# Substitutions in a nanobody designed against an Xre/MbcA/ParS-like antitoxin

The target is the antitoxin Xre/MbcA/ParS-like toxin-binding domain-containing protein from Croceicoccus pelagius.

Target sequence: MLSANVAIGIRQVTRNFLYSPAELTDRLDLHFNEATVLKLNKLKTRALLSSIVDDLRVIVGDRSVVNWIRASNPSFEGRSAIEVMLGDAHGVERVQRYVKAVAINPW

Starting nanobody, numbered sequentially along the chain: DVQLVESGGGLVQPGGSLRLSCAASESISSFLSMAWYRQGPGEQRELVAVILLGGKTFYADSVKGRFTISRDNAKNMVYLLMSNLRPEDTAVYYCNRGSRGPWGQGTQVTVSS

A model of the two together, with the target as the first chain:
Amino acid sequence: MLSANVAIGIRQVTRNFLYSPAELTDRLDLHFNEATVLKLNKLKTRALLSSIVDDLRVIVGDRSVVNWIRASNPSFEGRSAIEVMLGDAHGVERVQRYVKAVAINPW
Amino acid sequence: DVQLVESGGGLVQPGGSLRLSCAASESISSFLSMAWYRQGPGEQRELVAVILLGGKTFYADSVKGRFTISRDNAKNMVYLLMSNLRPEDTAVYYCNRGSRGPWGQGTQVTVSS
């Protein structure tokens, strides 16, 4: 049986944590206005961003999370992930789904 | 859309080696994963190897220890170094970003004495 859904090890090593607003600000290197727009005090937003940060740490390494979030990205029509999160009505959810899909099955 | 062009295939004897290359038309530094797939005659396309942006790699059991995937983000290249090739490795090889289309034409690898 061929399984396109064979889970690779990335899912087994990932555990989502709920980071504080201060931790999210630090890990995403958020400017004051960015943190305000994202509304880090809302639980749903914190959960989505925590999922993004935790998955990215495994996929790209701690030191590269900020670089990835801010780089122009063909998967977001040339915008960065941070631009999508700040500018689109459900942008944080879109980025979270994108990153989670790779964390669950990177193929 | 990002175009991916595979190259480096050819005819090789059993036990031989080849290095496949995948050239991207745009920066791959934002792609969280890159992968090689292969499709033999009359077979379904199957995963061969995956490399994550951070460098972690995964391989199909059939190629572990013989194949090495790597990426060079500065050159927009992904590679598959194939060693100790066997007749069952005969296939068209494709690179892709996590099985999402579009697919390139691929590069033919034929292992035959």

All structures here are computed models of the complex, and all binding outcomes are predictions rather than measurements.

## The CDR1 and CDR2 contacts

How does L32I/S33Y/G98L look for binding? Very poor: predicted binding deteriorates sharply, and the starting design remains the parent sequence. In CDR1, binder L32 nestles among target L56, I59, W68, Y98, V99 and V102, while S33 hydrogen-bonds to the backbone of target P106. CDR3's G98 only grazes target P106 and W107. The mutant cannot be placed reliably. Branching at 32 or bulk at 33 may spoil a close fit, but no substitution is isolated.

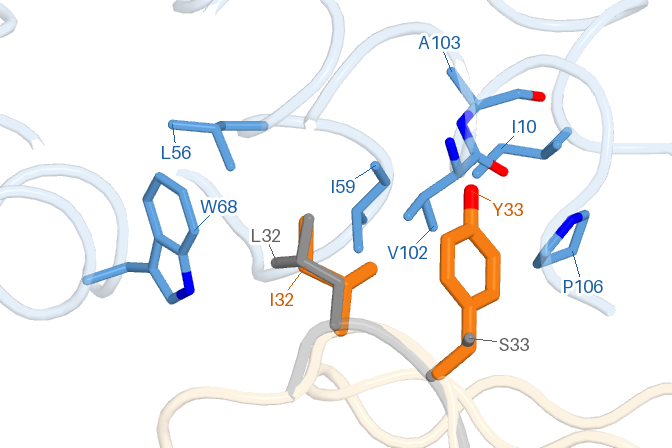
L32I and S33Y are overlaid on the earlier pose near target I59, W68 and P106, with old side chains gray, new ones orange and target residues blue. Throughout, dashed lines are the polar contacts of just the one model drawn; the text follows the consensus of the predictions, so the two can differ.

Does binding go down after S30T? No, it is predicted to rise, and this mutant becomes the parent sequence. The CDR1 threonine keeps serine's backbone hydrogen bond to target W68 and its contact with N73, and adds a hydrogen bond to N73. Its methyl group may help orient the hydroxyl. Elsewhere, binder R97 gains a hydrogen bond to target Y98, while binder V2 leaves target P74.

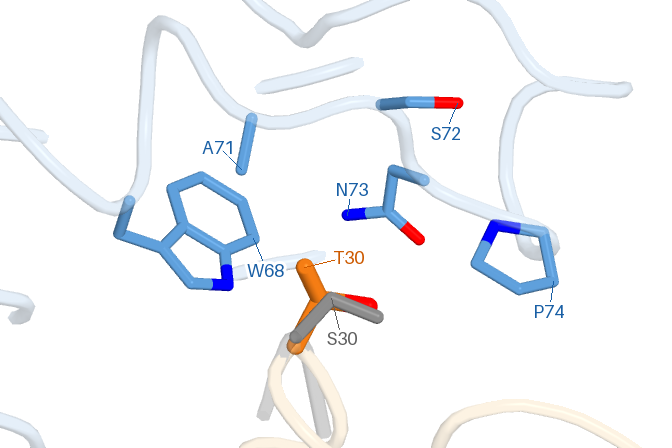
S30T is shown with target W68, N73 and P74.

What does L53M/G54W do to binding? It severely impairs predicted binding, so the parent sequence stays. In CDR2, binder L53 rests against target V60, and G54 makes a backbone-to-backbone hydrogen bond with target I59. The mutant has no dependable pose. Tryptophan may be too large where the backbones meet, though methionine could also contribute.

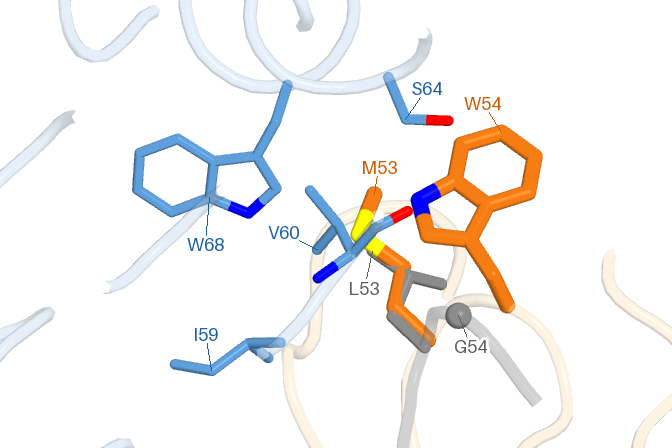
L53M and G54W appear beside target I59, V60 and W68.

## CDR3 and the surrounding loops

How does F58E/R100M look for binding? Poor: modelled binding deteriorates, and the pair is dropped. CDR2's F58 has no lasting contact in the parent sequence, whereas glutamate reaches target V6. CDR3's R100 hydrogen-bonds to the backbone of target N105, but methionine merely brushes target Y98. Either losing that bond or placing a charge against a valine could explain the decline.

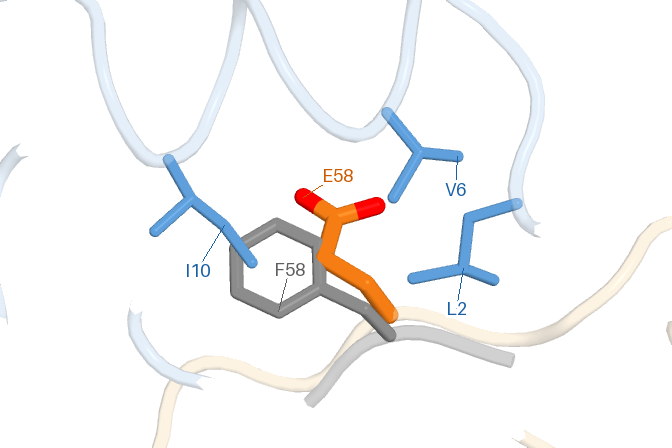
F58E is shown with target L2, V6 and I10.

Does binding fall with S27W/F58Y/R97D? Yes, it is predicted to fall steeply, and the parent sequence stands. CDR1's S27 hardly reaches target P74, CDR2's F58 has no stable partner, and CDR3's R97 hydrogen-bonds to target S75 and Y98. No trustworthy complex emerges. A short, negative aspartate probably cannot reproduce arginine's bonds, but the new aromatic side chains may share the blame.

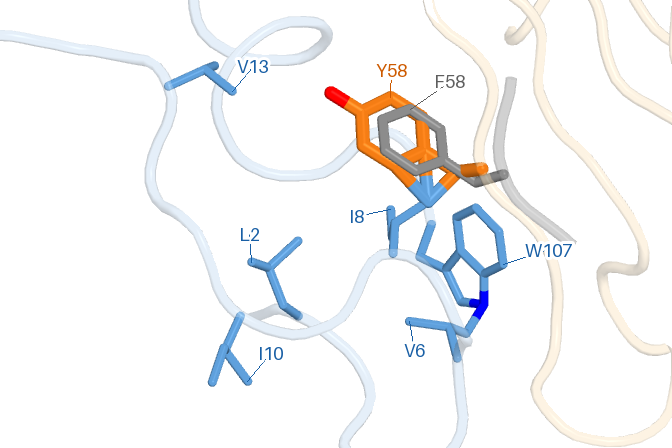
F58Y appears near target V6, I8 and W107.

What does L32Y/G54D do to binding? It greatly impairs computed binding and is discarded. CDR1's L32 fills the hydrophobic patch around target I59 and W68, and CDR2's G54 pairs with the backbone of I59. With the mutant's placement uncertain, one can only infer that tyrosine crowds the patch or that aspartate's charge suits its nonpolar edge badly.

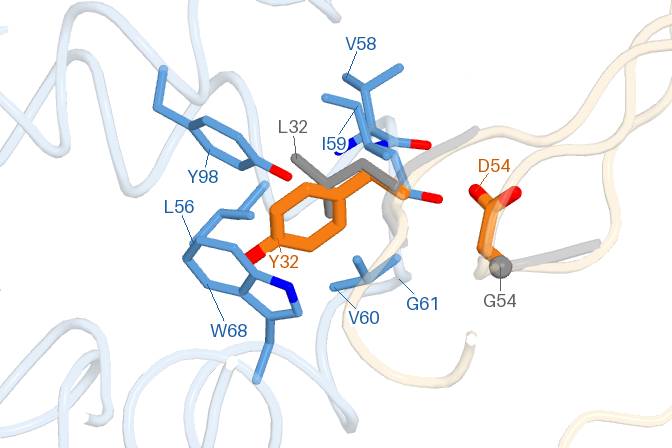
L32Y and G54D are overlaid on the earlier pose near target I59, V60 and W68.

How does F58I/G98R look for binding? Promising: predicted binding improves, and both substitutions join S30T in the parent sequence. In CDR2, I58 packs against target W107, where phenylalanine had no steady hold. In CDR3, R98 turns glycine's glancing contact into packing with target A101, V102, P106 and W107, plus a hydrogen bond to the backbone of N105. Arginine's long aliphatic stem and polar tip seem suited to this mixed surface, though the credit cannot be divided. Binder R97 loses its bond to target Y98.

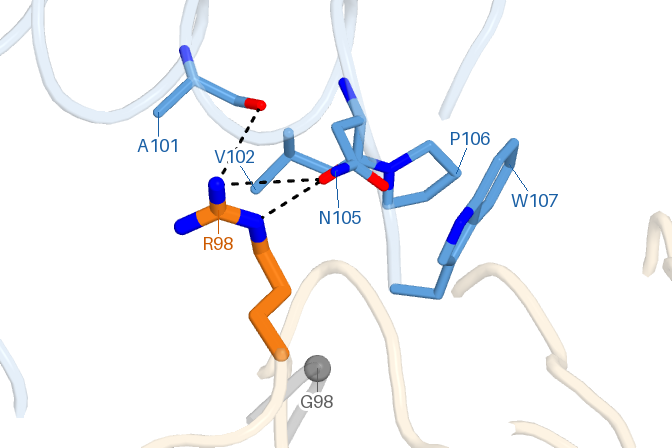
G98R is shown with target A101, V102, N105, P106 and W107.

Does E26G/S99G lower binding? No, it stays about level in the prediction, and the parent sequence is kept. CDR1's E26 and CDR3's S99 only skim target P74 and W107, respectively, so glycines appear to give up little. Binder R97 regains its bond to target Y98, while binder F31 loses contact with P74.

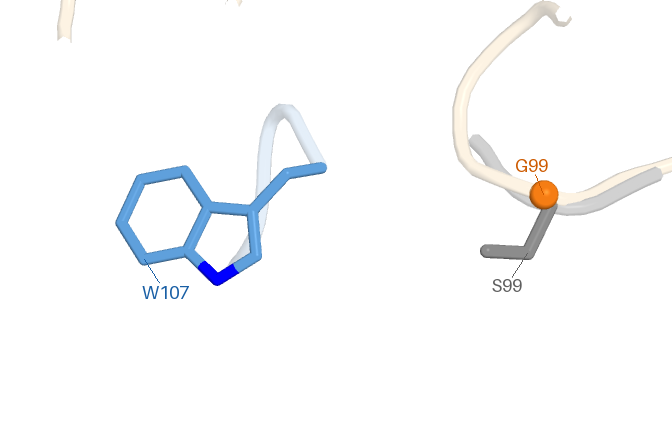
S99G appears beside target W107.

What does S27D/G54P/R98K do to binding? It strongly impairs predicted binding and is not carried forward. CDR1's S27 is peripheral, near target P74, but CDR2's G54 bonds to target I59 and CDR3's R98 lies along target A101, V102 and P106. The model finds no convincing pose. Proline could distort the backbone pairing, and lysine keeps arginine's charge without its flat hydrogen-bonding group.

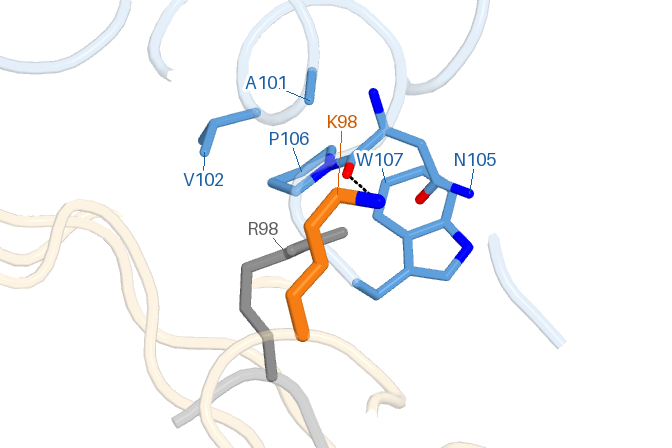
R98K is shown with target V102, N105, P106 and W107.

## The surfaces around target P106 and I59

How does V50T/R98L look for binding? Very poor: expected binding drops heavily, leaving the parent sequence in place. CDR2's V50 and CDR3's R98 both lean on target P106 and W107. The mutant's position is unresolved, but threonine would bring a hydroxyl into a nonpolar contact, and leucine lacks arginine's reach and polar tip. Either might matter.

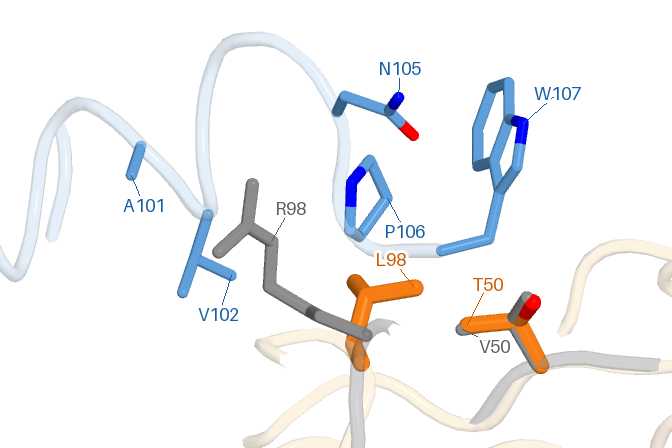
V50T and R98L are overlaid on the earlier pose near target N105, P106 and W107.

Does binding go down after G54V? No, modelled binding stays roughly level, and the parent sequence is unchanged. The CDR2 valine preserves the backbone bond to target I59 and adds packing against I59 and V60, so this position can accept a small hydrophobic side chain. Binder L47 and I58 pick up target L2 and V6, respectively, while binder L32 loses target L56. The gains and loss may offset each other.

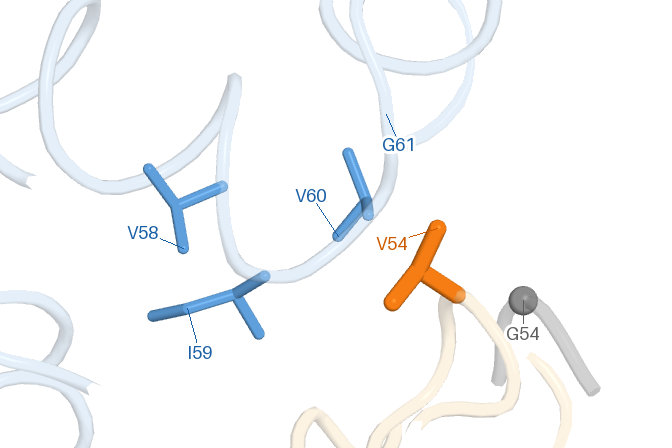
G54V appears with target V58, I59, V60 and G61.

What does T30G/L53A/R98D do to binding? It badly impairs predicted binding, and the mutant is set aside. CDR1's T30 engages target W68 and N73, CDR2's L53 covers target V60, and CDR3's R98 spans target A101, V102, P106 and W107. No credible pose remains. Every replacement is shorter, so contact is plausibly lost in all three loops.

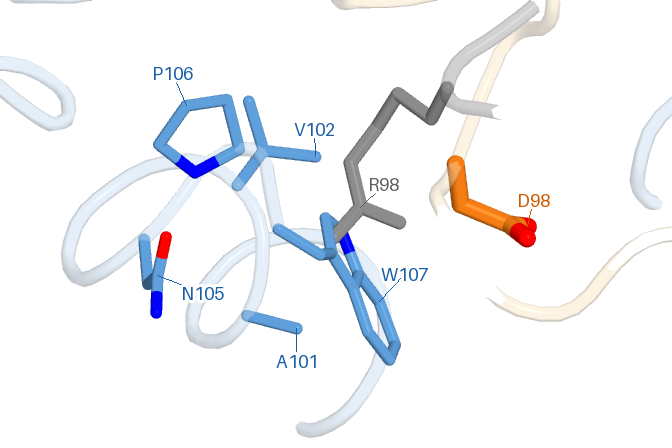
R98D is shown with target A101, V102, N105 and P106.

How does T30P/L52V/G54K look for binding? Very poor: computed binding deteriorates markedly, so the parent sequence holds. CDR1's T30 hydrogen-bonds to target W68 and N73, while in CDR2, L52 touches target P106 and G54 bonds to target I59. The mutant docks without certainty. Proline removes both a hydroxyl and a backbone NH, valine shortens the reach, and lysine adds charge beside nonpolar residues. Any of these could be responsible.

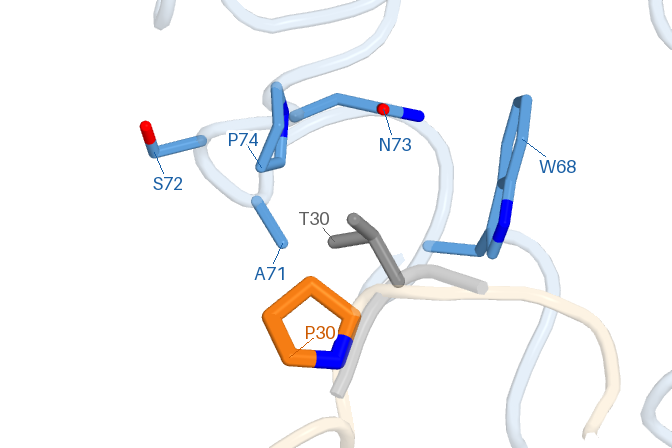
T30P appears near target W68, N73 and P74.

Does binding fall with V50I/L53F? Yes, the predicted fall is large, and neither substitution is kept. In CDR2, V50 meets target P106 and W107, and L53 meets target V60. Both replacements are hydrophobic but larger, and the complex can no longer be modelled reliably. At least one site may have little spare room.

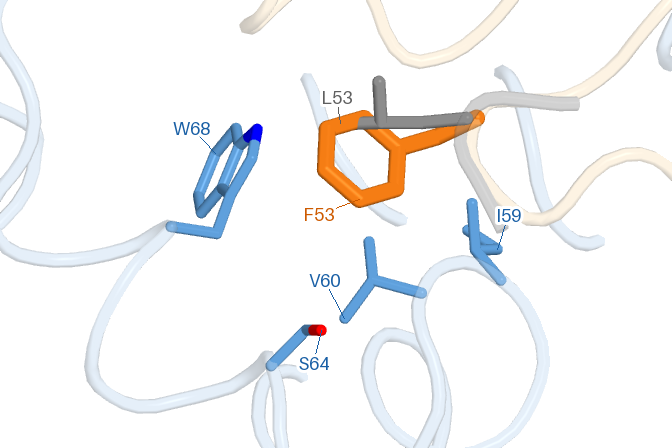
L53F is shown with target I59, V60 and W68.

## CDR3 and its target neighbors

What does R97Y do to binding? It impairs predicted binding, and the parent sequence stays. CDR3's R97 hydrogen-bonds to target S75, whereas tyrosine finds no lasting partner in this mutant. Losing that bond without compensation probably explains the decline.

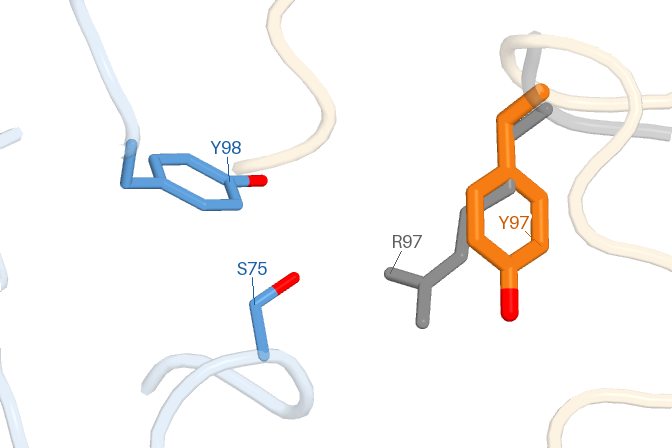
R97Y appears near target S75 and Y98.

How does G54V/R97Y/G101P look for binding? Promising: predicted binding improves, and all three enter the parent sequence. CDR2's V54 keeps the backbone bond to target I59 and packs against I59 and V60. In CDR3, Y97 now hydrogen-bonds to target Y98, replacing arginine's bond to S75. Neither glycine nor proline at binder position 101 holds the target. Since G54V alone is neutral and R97Y alone unfavorable, the gain seems to need the proline or the combination. Proline might stiffen CDR3 and position the tyrosine, but it is never tested alone.

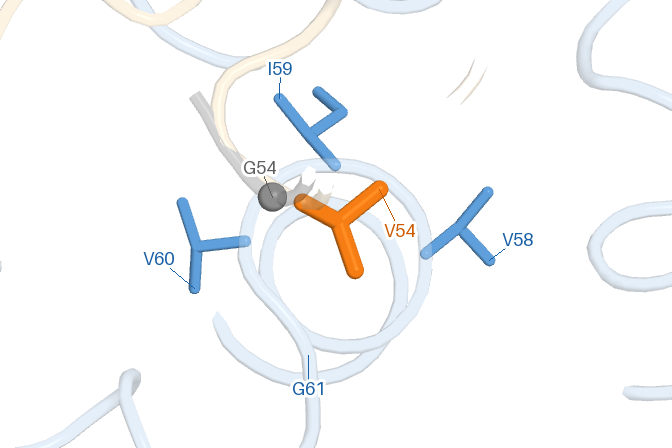
G54V is shown with target V58, I59, V60 and G61.

Does binding go down after R98I? Yes, it is predicted to drop sharply, and the substitution is rejected. CDR3's R98 lies against target A101, V102 and P106, but isoleucine maintains no contact. The pose shifts: binder T30 and F31 lose their packing with target W68 and P74, respectively, and binder S33 loses its bond to P106. This lone substitution suggests that hydrophobicity cannot replace arginine's length and shape.

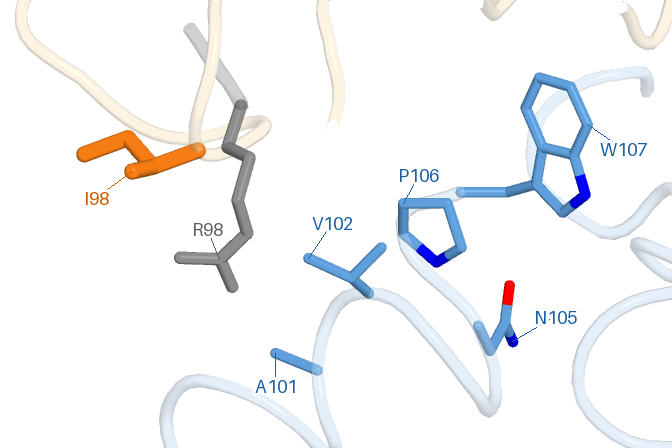
R98I appears with target A101, V102, N105 and P106.

## What this target wants from a binder

The best design overall carries S30T/G54V/F58I/R97Y/R98/P101 chemistry from the accepted mutants S30T, F58I/G98R and G54V/R97Y/G101P. Its predicted binding is far better than the starting design's, and its interface is modelled with confidence.

Final sequence: DVQLVESGGGLVQPGGSLRLSCAASESISTFLSMAWYRQGPGEQRELVAVILLVGKTIYADSVKGRFTISRDNAKNMVYLLMSNLRPEDTAVYYCNYRSRPPWGQGTQVTVSS

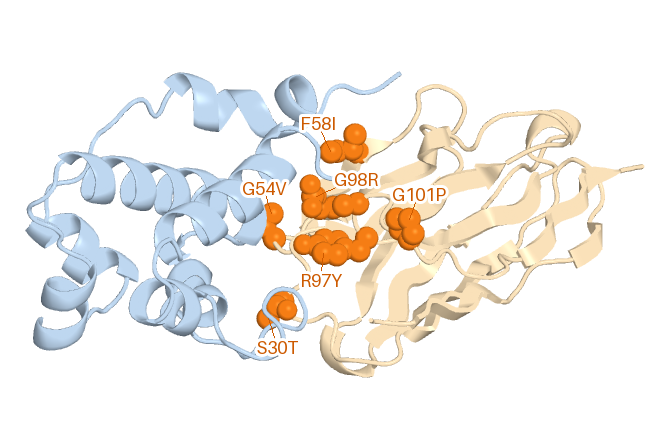
The whole final complex shows the target in pale blue and the binder in pale orange, with side chains that differ from the start as orange spheres.

In the binder's CDR1, the predictions favor threonine at 30 for hydrogen bonds to target W68 and N73, with F31 against target P74. They retain leucine at 32 among target I59, W68, Y98 and V102, and a small serine at 33 for the backbone of P106.

Around CDR2, they favor closely fitted nonpolar side chains. Binder V50 and L52 cover target P106, V50 and framework residues Y37 and L47 meet W107, and L53 meets V60. Glycine or valine at 54 preserves the backbone bond to target I59. In CDR3, they favor arginine at 98 along target A101, V102 and P106, and a hydrogen-bonding residue at 97, where tyrosine succeeds only alongside V54 and P101.

The predictions argue most directly against isoleucine at 98 and tyrosine alone at 97. They also discourage reshaping 32, 50 or 53, or putting bulk, charge or proline at 54, although those warnings come from mutants with several substitutions.